# Fitting a minibinder to the surface of RuvC

A surface rich in nonpolar side chains poses a problem of shape: a binder has to cover it closely without crowding it, while leaving nearby polar groups a partner or access to water. The target here, the crossover junction endodeoxyribonuclease RuvC from Cyanobacteriota, offers such a site, built from helices and loops.

Target sequence: MGNLVNVAQARGVIVLVLNQHNIEPIEFSPPQIKQALTGHGNADKSDVQEAVKRELSLDHIPRPDDAADAIAAALTCWLIA

The starting design is a helical minibinder of 93 residues: QSLIARVAVELTQELAAHSSGSSAEEIFDFVIDFIEDKIEEAEEDEDEDDDDVEELKAILLAVKILRRAARRGHPKYALSFLATMLLDLLSSN

The binder's helix 1 lies against target A10, V13 and I14, and helix 3 against the stretch from P64 to W78. Helix 4 runs from target R11 to the loop around I26.

All structures and changes in binding come from computer prediction, with nothing measured in the lab. Every mutation is in the binder, and each trial is compared with the parent sequence, the best design up to that point.

## Q1F/A78E

What follows from an aromatic ring at the N-terminus and an acid in helix 4? The variant ranks lower and is dropped. In the parent, Q1 only grazes target N3, and A78 target C77. The variant cannot be placed on the target with confidence, so contacts cannot show which mutation is responsible.

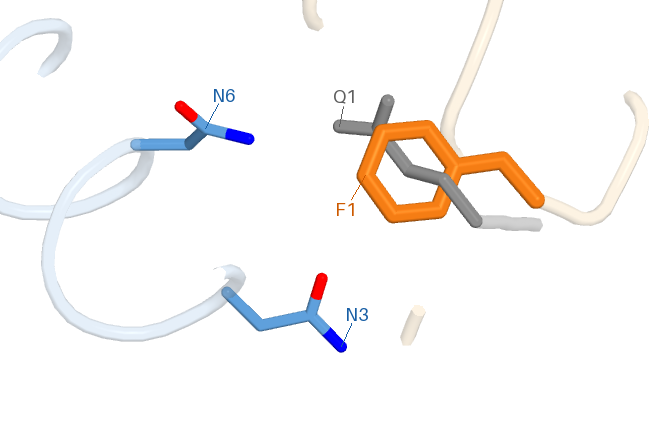
Q1F near target N3 and N6, with the old side chain in gray, the new one in orange and target residues in blue. These views use one predicted model apiece and draw its polar contacts as dashes; only those that persist from model to model count as bonds in the text.

## V9I

Does an extra carbon in helix 1 matter? Predicted affinity is essentially unchanged, and valine stays. V9 brushes target N6, and isoleucine also brushes V7, but neither settles against the surface in this comparison.

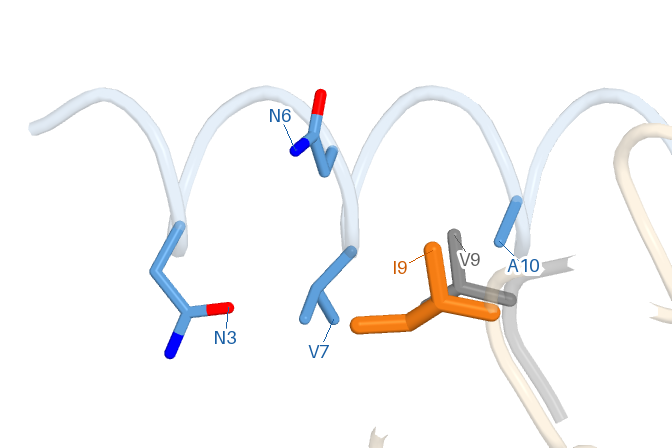
V9I with target N3, N6, V7 and A10.

## A58P

How does proline fare in helix 3? It makes a poorer predicted binder and is not kept. A58 rests on target A67, whereas proline meets P62 and I71, and binder L61 loses its hold on I71. Proline lacks the amide hydrogen used in helical hydrogen bonds, so it may distort this stretch.

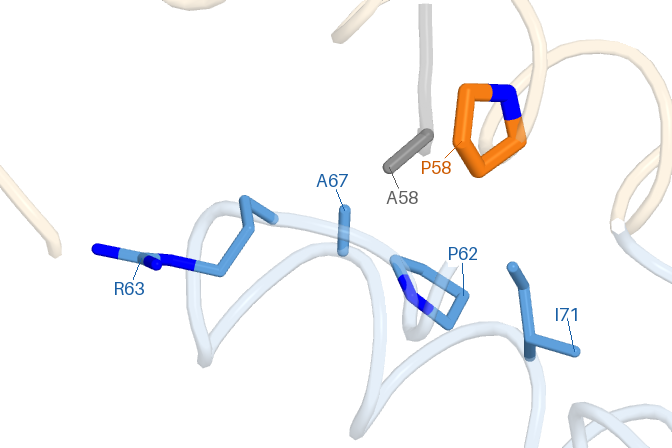
A58P with target P62, R63, A67 and I71.

## L79F

What does a ring in place of leucine do in helix 4? The rank holds steady, so the parent stands. L79 lies on target H21 and I23, and phenylalanine adds V17, while binder L61 slips off target I71. Either nonpolar side chain seems acceptable.

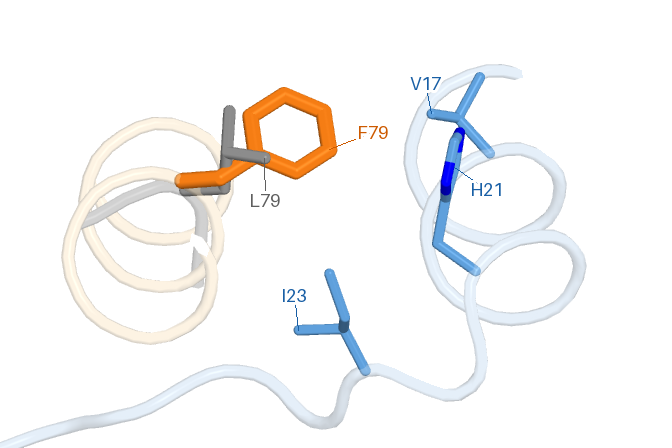
L79F with target V17, H21 and I23.

## S80V/L86Q/L87S/L90Y

What happens when helix 4 changes at four positions? Predicted affinity falls, and the set is discarded. In the parent, S80 hydrogen-bonds to the backbone of target E24 and I26, while the leucines lie on or near A10, R11 and I14. The variant has no reliable pose. More polar side chains may suit that patch poorly, or valine may crowd the target loop.

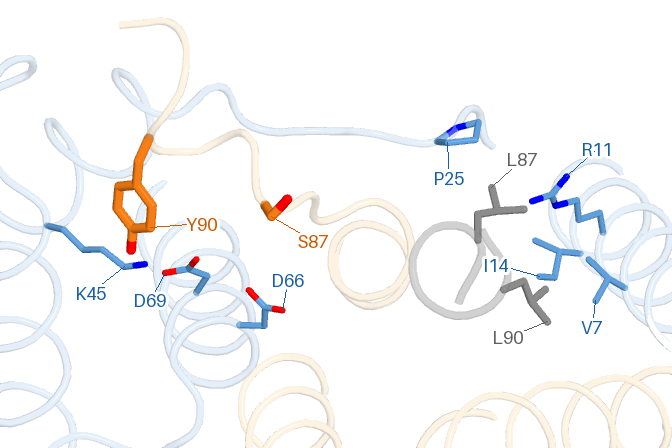
L90Y and L87S, laid onto the parent's pose, with target residues including V7, R11, I14 and P25.

## L87V

What does shortening residue 87 alone do? The design ranks about level, and leucine remains. L87 covers target R11 and I14, and valine retains only I14. With small gains and losses elsewhere, the shorter side chain appears to be tolerated.

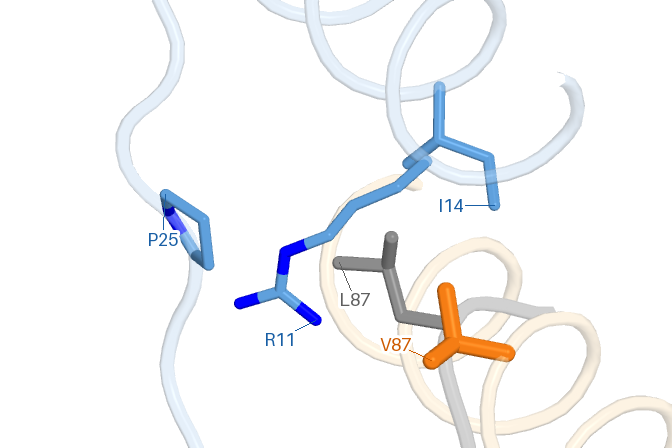
L87V with target R11, I14 and P25.

## S80G/S91D

What comes of turning two helix 4 serines into glycine and aspartate? The result is a better predicted binder and becomes the parent sequence. S80's hydrogen bonds to the target backbone give way to a backbone-to-backbone bond between G80 and target I26; having no side chain may let the helix sit closer. At 91, a hydrogen bond to target R11 becomes a salt bridge, and binder D88 no longer sits close to the like charge of target E27. Either mutation, or both, could account for the gain.

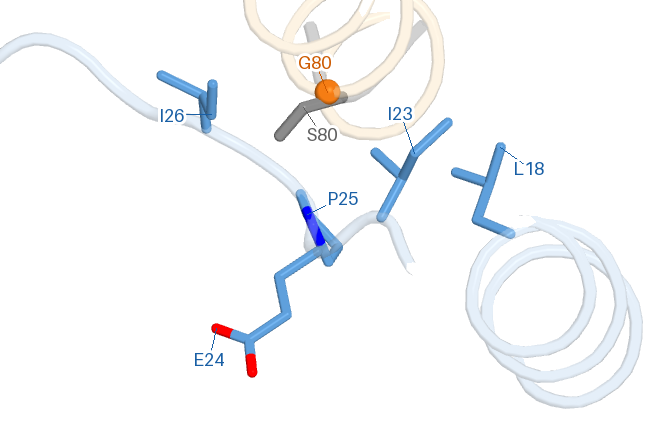
S80G with target L18 and the loop from I23 to I26.

## S22G/L90D

How do a loop glycine and another helix 4 acid affect the design? Predicted affinity barely moves, and neither is adopted. S22 has a backbone hydrogen bond with target H21, which glycine only skims. L90 rests on target A10, while aspartate loosely borders V7, A10 and R11. Neither original contact looks essential.

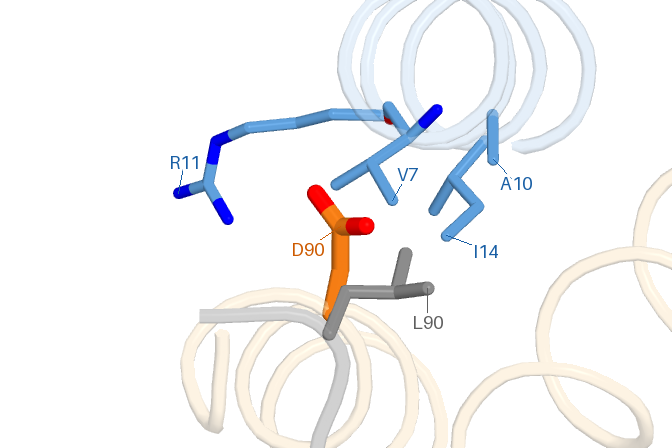
L90D with target V7, A10, R11 and I14.

## F81M

What if a flexible chain replaces the ring at 81 in helix 4? Predicted affinity rises, and methionine is carried forward. F81 lies against target I26, E27, F28 and C77. Methionine exchanges E27 for A73 and keeps the rest, perhaps fitting this largely nonpolar hollow more easily than a rigid ring.

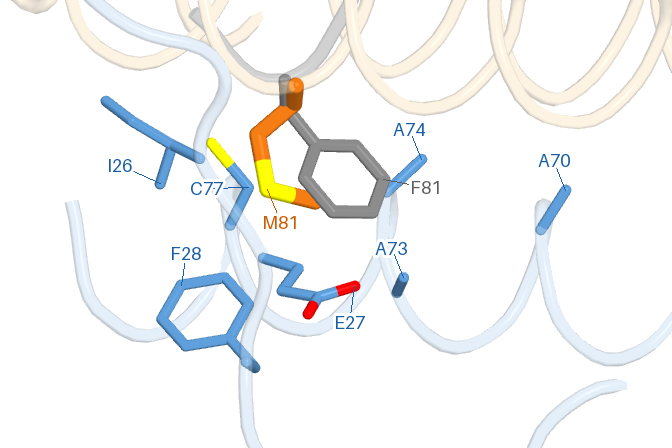
F81M with target residues including I26, F28, A73 and C77.

## M81V

And if the same position takes a short, branched side chain? It ranks higher and joins the parent sequence. Valine gives up target A73 but holds I26, F28 and C77, while binder Y77 now packs against target A81, and binder T84 against target E27. A compact nonpolar group may let its neighbours settle closer.

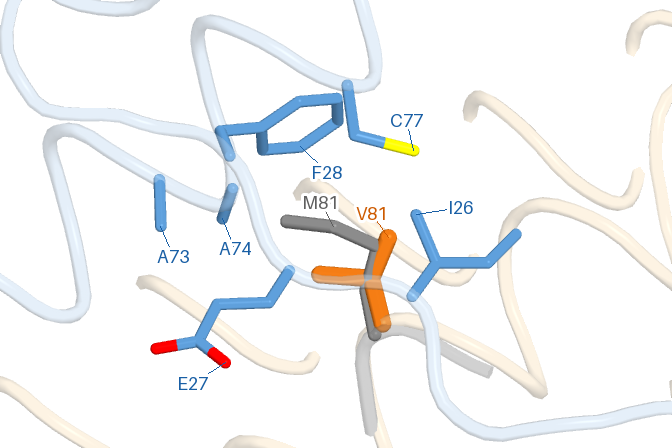
M81V with target residues including I26, F28 and C77.

## A24I/A58G/A69V/L87F

What is the effect of three larger side chains and a glycine, spread over helices 2 to 4? Together they give a better predicted binder, and all are kept. I24 packs against target H21, which alanine only grazed. V69 adds target C77 to W78, and F87 adds P25 to R11 and I14. G58 loosens the contact with target A67. Broader nonpolar coverage is a plausible cause, though no mutation is tested alone.

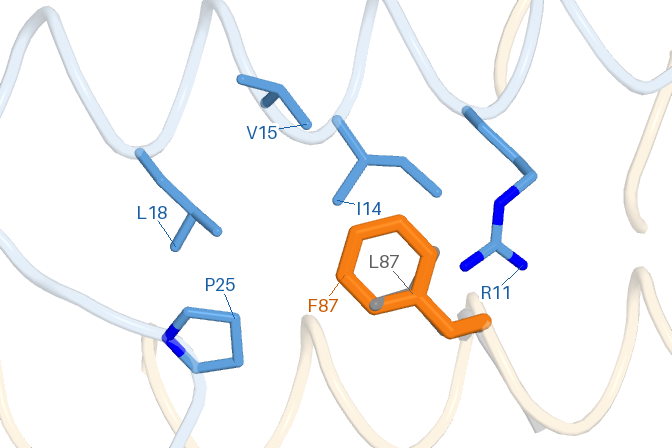
L87F with target R11, I14, V15, L18 and P25.

## V81T/F87Y

How are hydroxyl groups received at 81 and 87? Predicted affinity falls, so the parent is retained. Threonine resembles valine in shape, yet it loses target I26 and F28 and keeps only C77. Tyrosine preserves the contacts of F87 with target R11, I14 and P25. This points toward polarity at 81 as the problem, although the tyrosine may contribute.

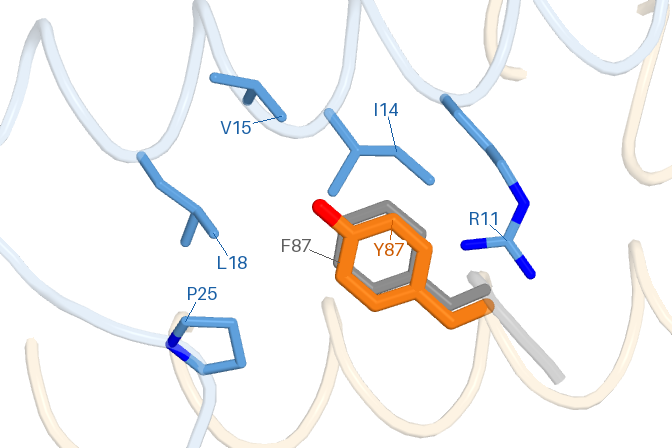
F87Y with target R11, I14, V15, L18 and P25.

## L61S/F87L

What does serine in helix 3 do alongside a return to leucine at 87? The variant ranks far lower and is set aside. L61 covers target I71, but serine makes no lasting contact. Leucine at 87 loses target P25, and binder L79 and L86 come off target V17 and I14. Nonpolar coverage thins on both helices, so the cost may be shared.

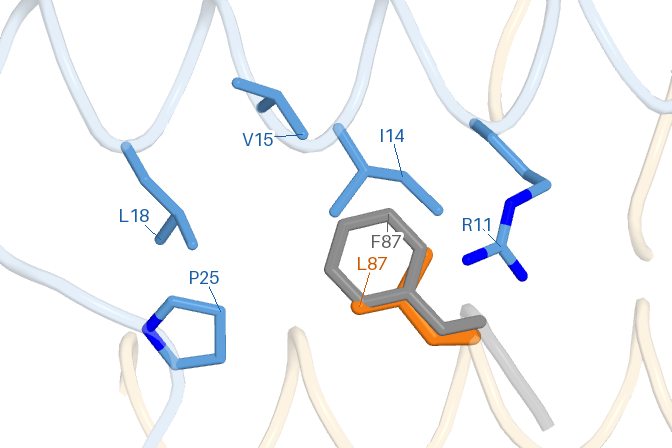
F87L with target R11, I14, V15, L18 and P25.

## V69A/V81P/F87L/L90A

Where do three smaller side chains and a proline lead? Predicted affinity falls sharply, and none is carried forward. A69 still meets target C77 and W78, but P81 loses I26 and F28, L87 loses P25, and A90 retreats from A10 and R11. Proline may also bend helix 4. Leaving residue 90 loosely attached was tolerated with S22G/L90D, which makes 81 and 87 likelier causes.

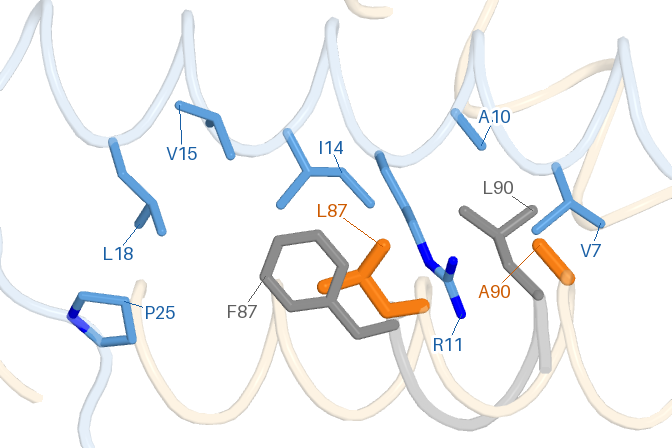
F87L and L90A with target residues including A10, R11, I14 and P25.

## Q13W

What does tryptophan bring to helix 1? The design is a much poorer predicted binder, and glutamine stays. Q13 has no stable contact with the target, whereas tryptophan lies on target Q9 and V13. Helix 3 shifts too, gaining contacts around target L58 and P64 while binder A62 and I65 leave target A70 and A74. The bulky ring may push the binder out of its seat.

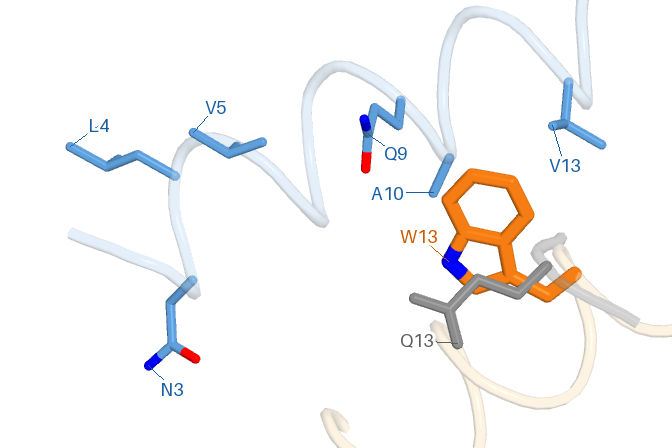
Q13W with target residues including Q9, A10 and V13.

## I24R/I65Q/Y77A/D91E

How does the design respond to changes across helices 2, 3 and 4? It ranks lower, leaving the parent in place. R24 keeps contact with target H21 and adds a hydrogen bond to its backbone. Q65, however, holds target L56 but loses A74, and A77 gives up the tyrosine's packing on target I26, F28, C77 and A81. E91 loses the salt bridge to target R11, suggesting that an acid's length matters. Any of these losses could contribute.

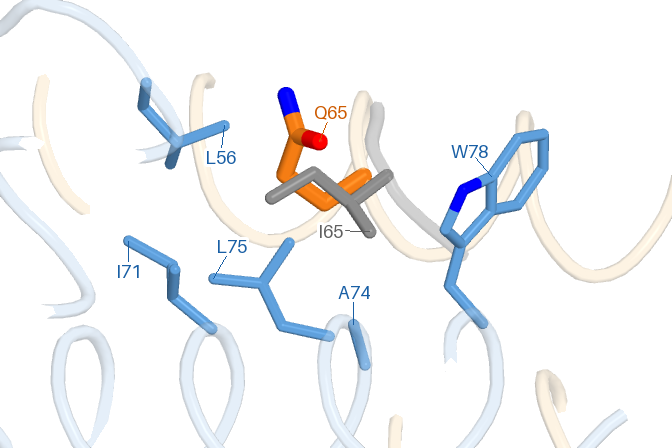
I65Q with target L56, I71, A74, L75 and W78.

## F28I/L89A

Do mutations away from the interface, in helices 2 and 4, make a difference? Predicted affinity rises, and the pair enters the parent sequence. Neither position touches the target consistently, before or after. Binder S22 regains its backbone hydrogen bond with target H21, and binder E55 meets target D66, but these shifts do not clearly explain the gain.

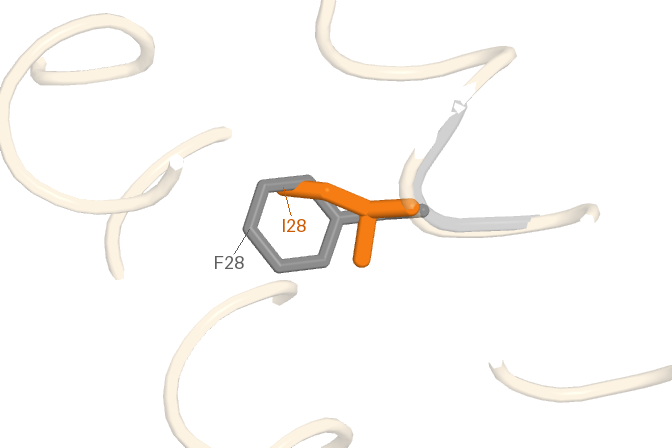
F28I in the binder, with no target residue close enough to be drawn.

## Y77D/L79R

What do two charges do near the start of helix 4? They make a poorer predicted binder and are dropped. Y77 covers target I26 and A81, which aspartate barely reaches. L79 spans target V17, H21 and I23, while arginine keeps only I23. Charged groups are costly to remove from water and probably suit these mostly nonpolar surfaces badly.

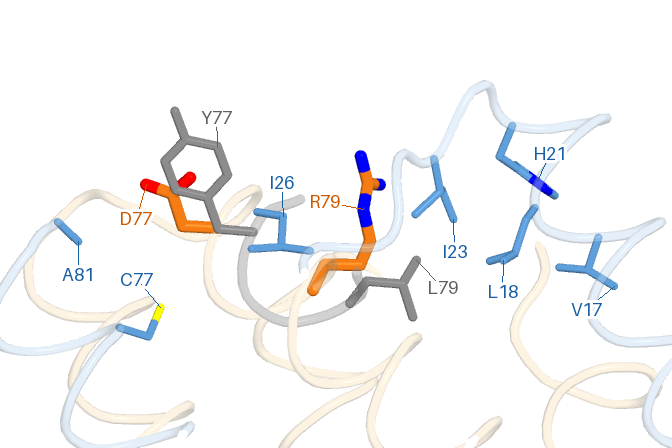
Y77D and L79R with target residues including V17, H21, I23, I26 and A81.

## R72Y

What happens when tyrosine replaces arginine in helix 3? The rank is much the same, and arginine is retained. Both lie against target W78, but only arginine hydrogen-bonds to its backbone. That bond seems dispensable, or is offset by a new contact between binder I27 and target H21.

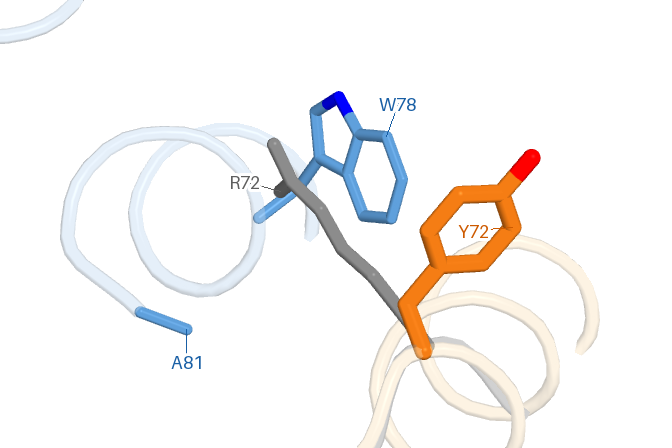
R72Y with target W78 and A81.

## What this target asks of a binder

The best design comes from the F28I/L89A trial: QSLIARVAVELTQELAAHSSGSSIEEIIDFVIDFIEDKIEEAEEDEDEDDDDVEELKGILLAVKILRRVARRGHPKYALGVLATMLFDALDSN

It carries A24I, F28I, A58G, A69V, S80G, F81V, L87F, L89A and S91D. It ranks far higher than the start, and its interface is predicted with confidence.

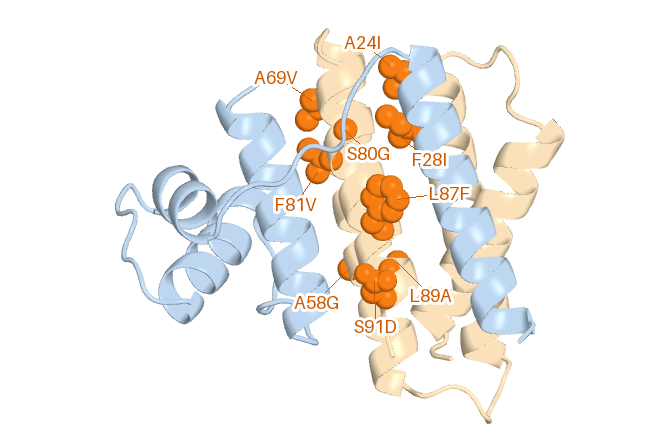
The final complex, with the target in pale blue, the binder in pale orange and side chains that differ from the start as orange spheres.

The predictions favor a mostly nonpolar face on binder helices 3 and 4. The clearest evidence is at binder position 81, where compact valine against target I26, F28 and C77 outranks methionine, which outranks phenylalanine.

Other preferences rest mainly on combined mutations. In helix 4, the predictions favor tyrosine at 77 over target I26 and A81, leucine or phenylalanine at 79 by H21 and I23, and phenylalanine at 87 across R11, I14 and P25. In helix 3, they favor aliphatic L61, I65 and V69 along target I71, A74 and W78. The favored polar anchors are the backbone of G80 against target I26, and D91 paired with target R11. Binder positions 9, 72 and 90 appear more forgiving.

The predictions argue against proline at binder position 58 and tryptophan at 13. Less directly, they disfavor proline or threonine at 81, polar replacements at 61 and 65, and charges at 77 and 79. Overall, they favor side chains that fit the existing surface over those that simply touch more of it.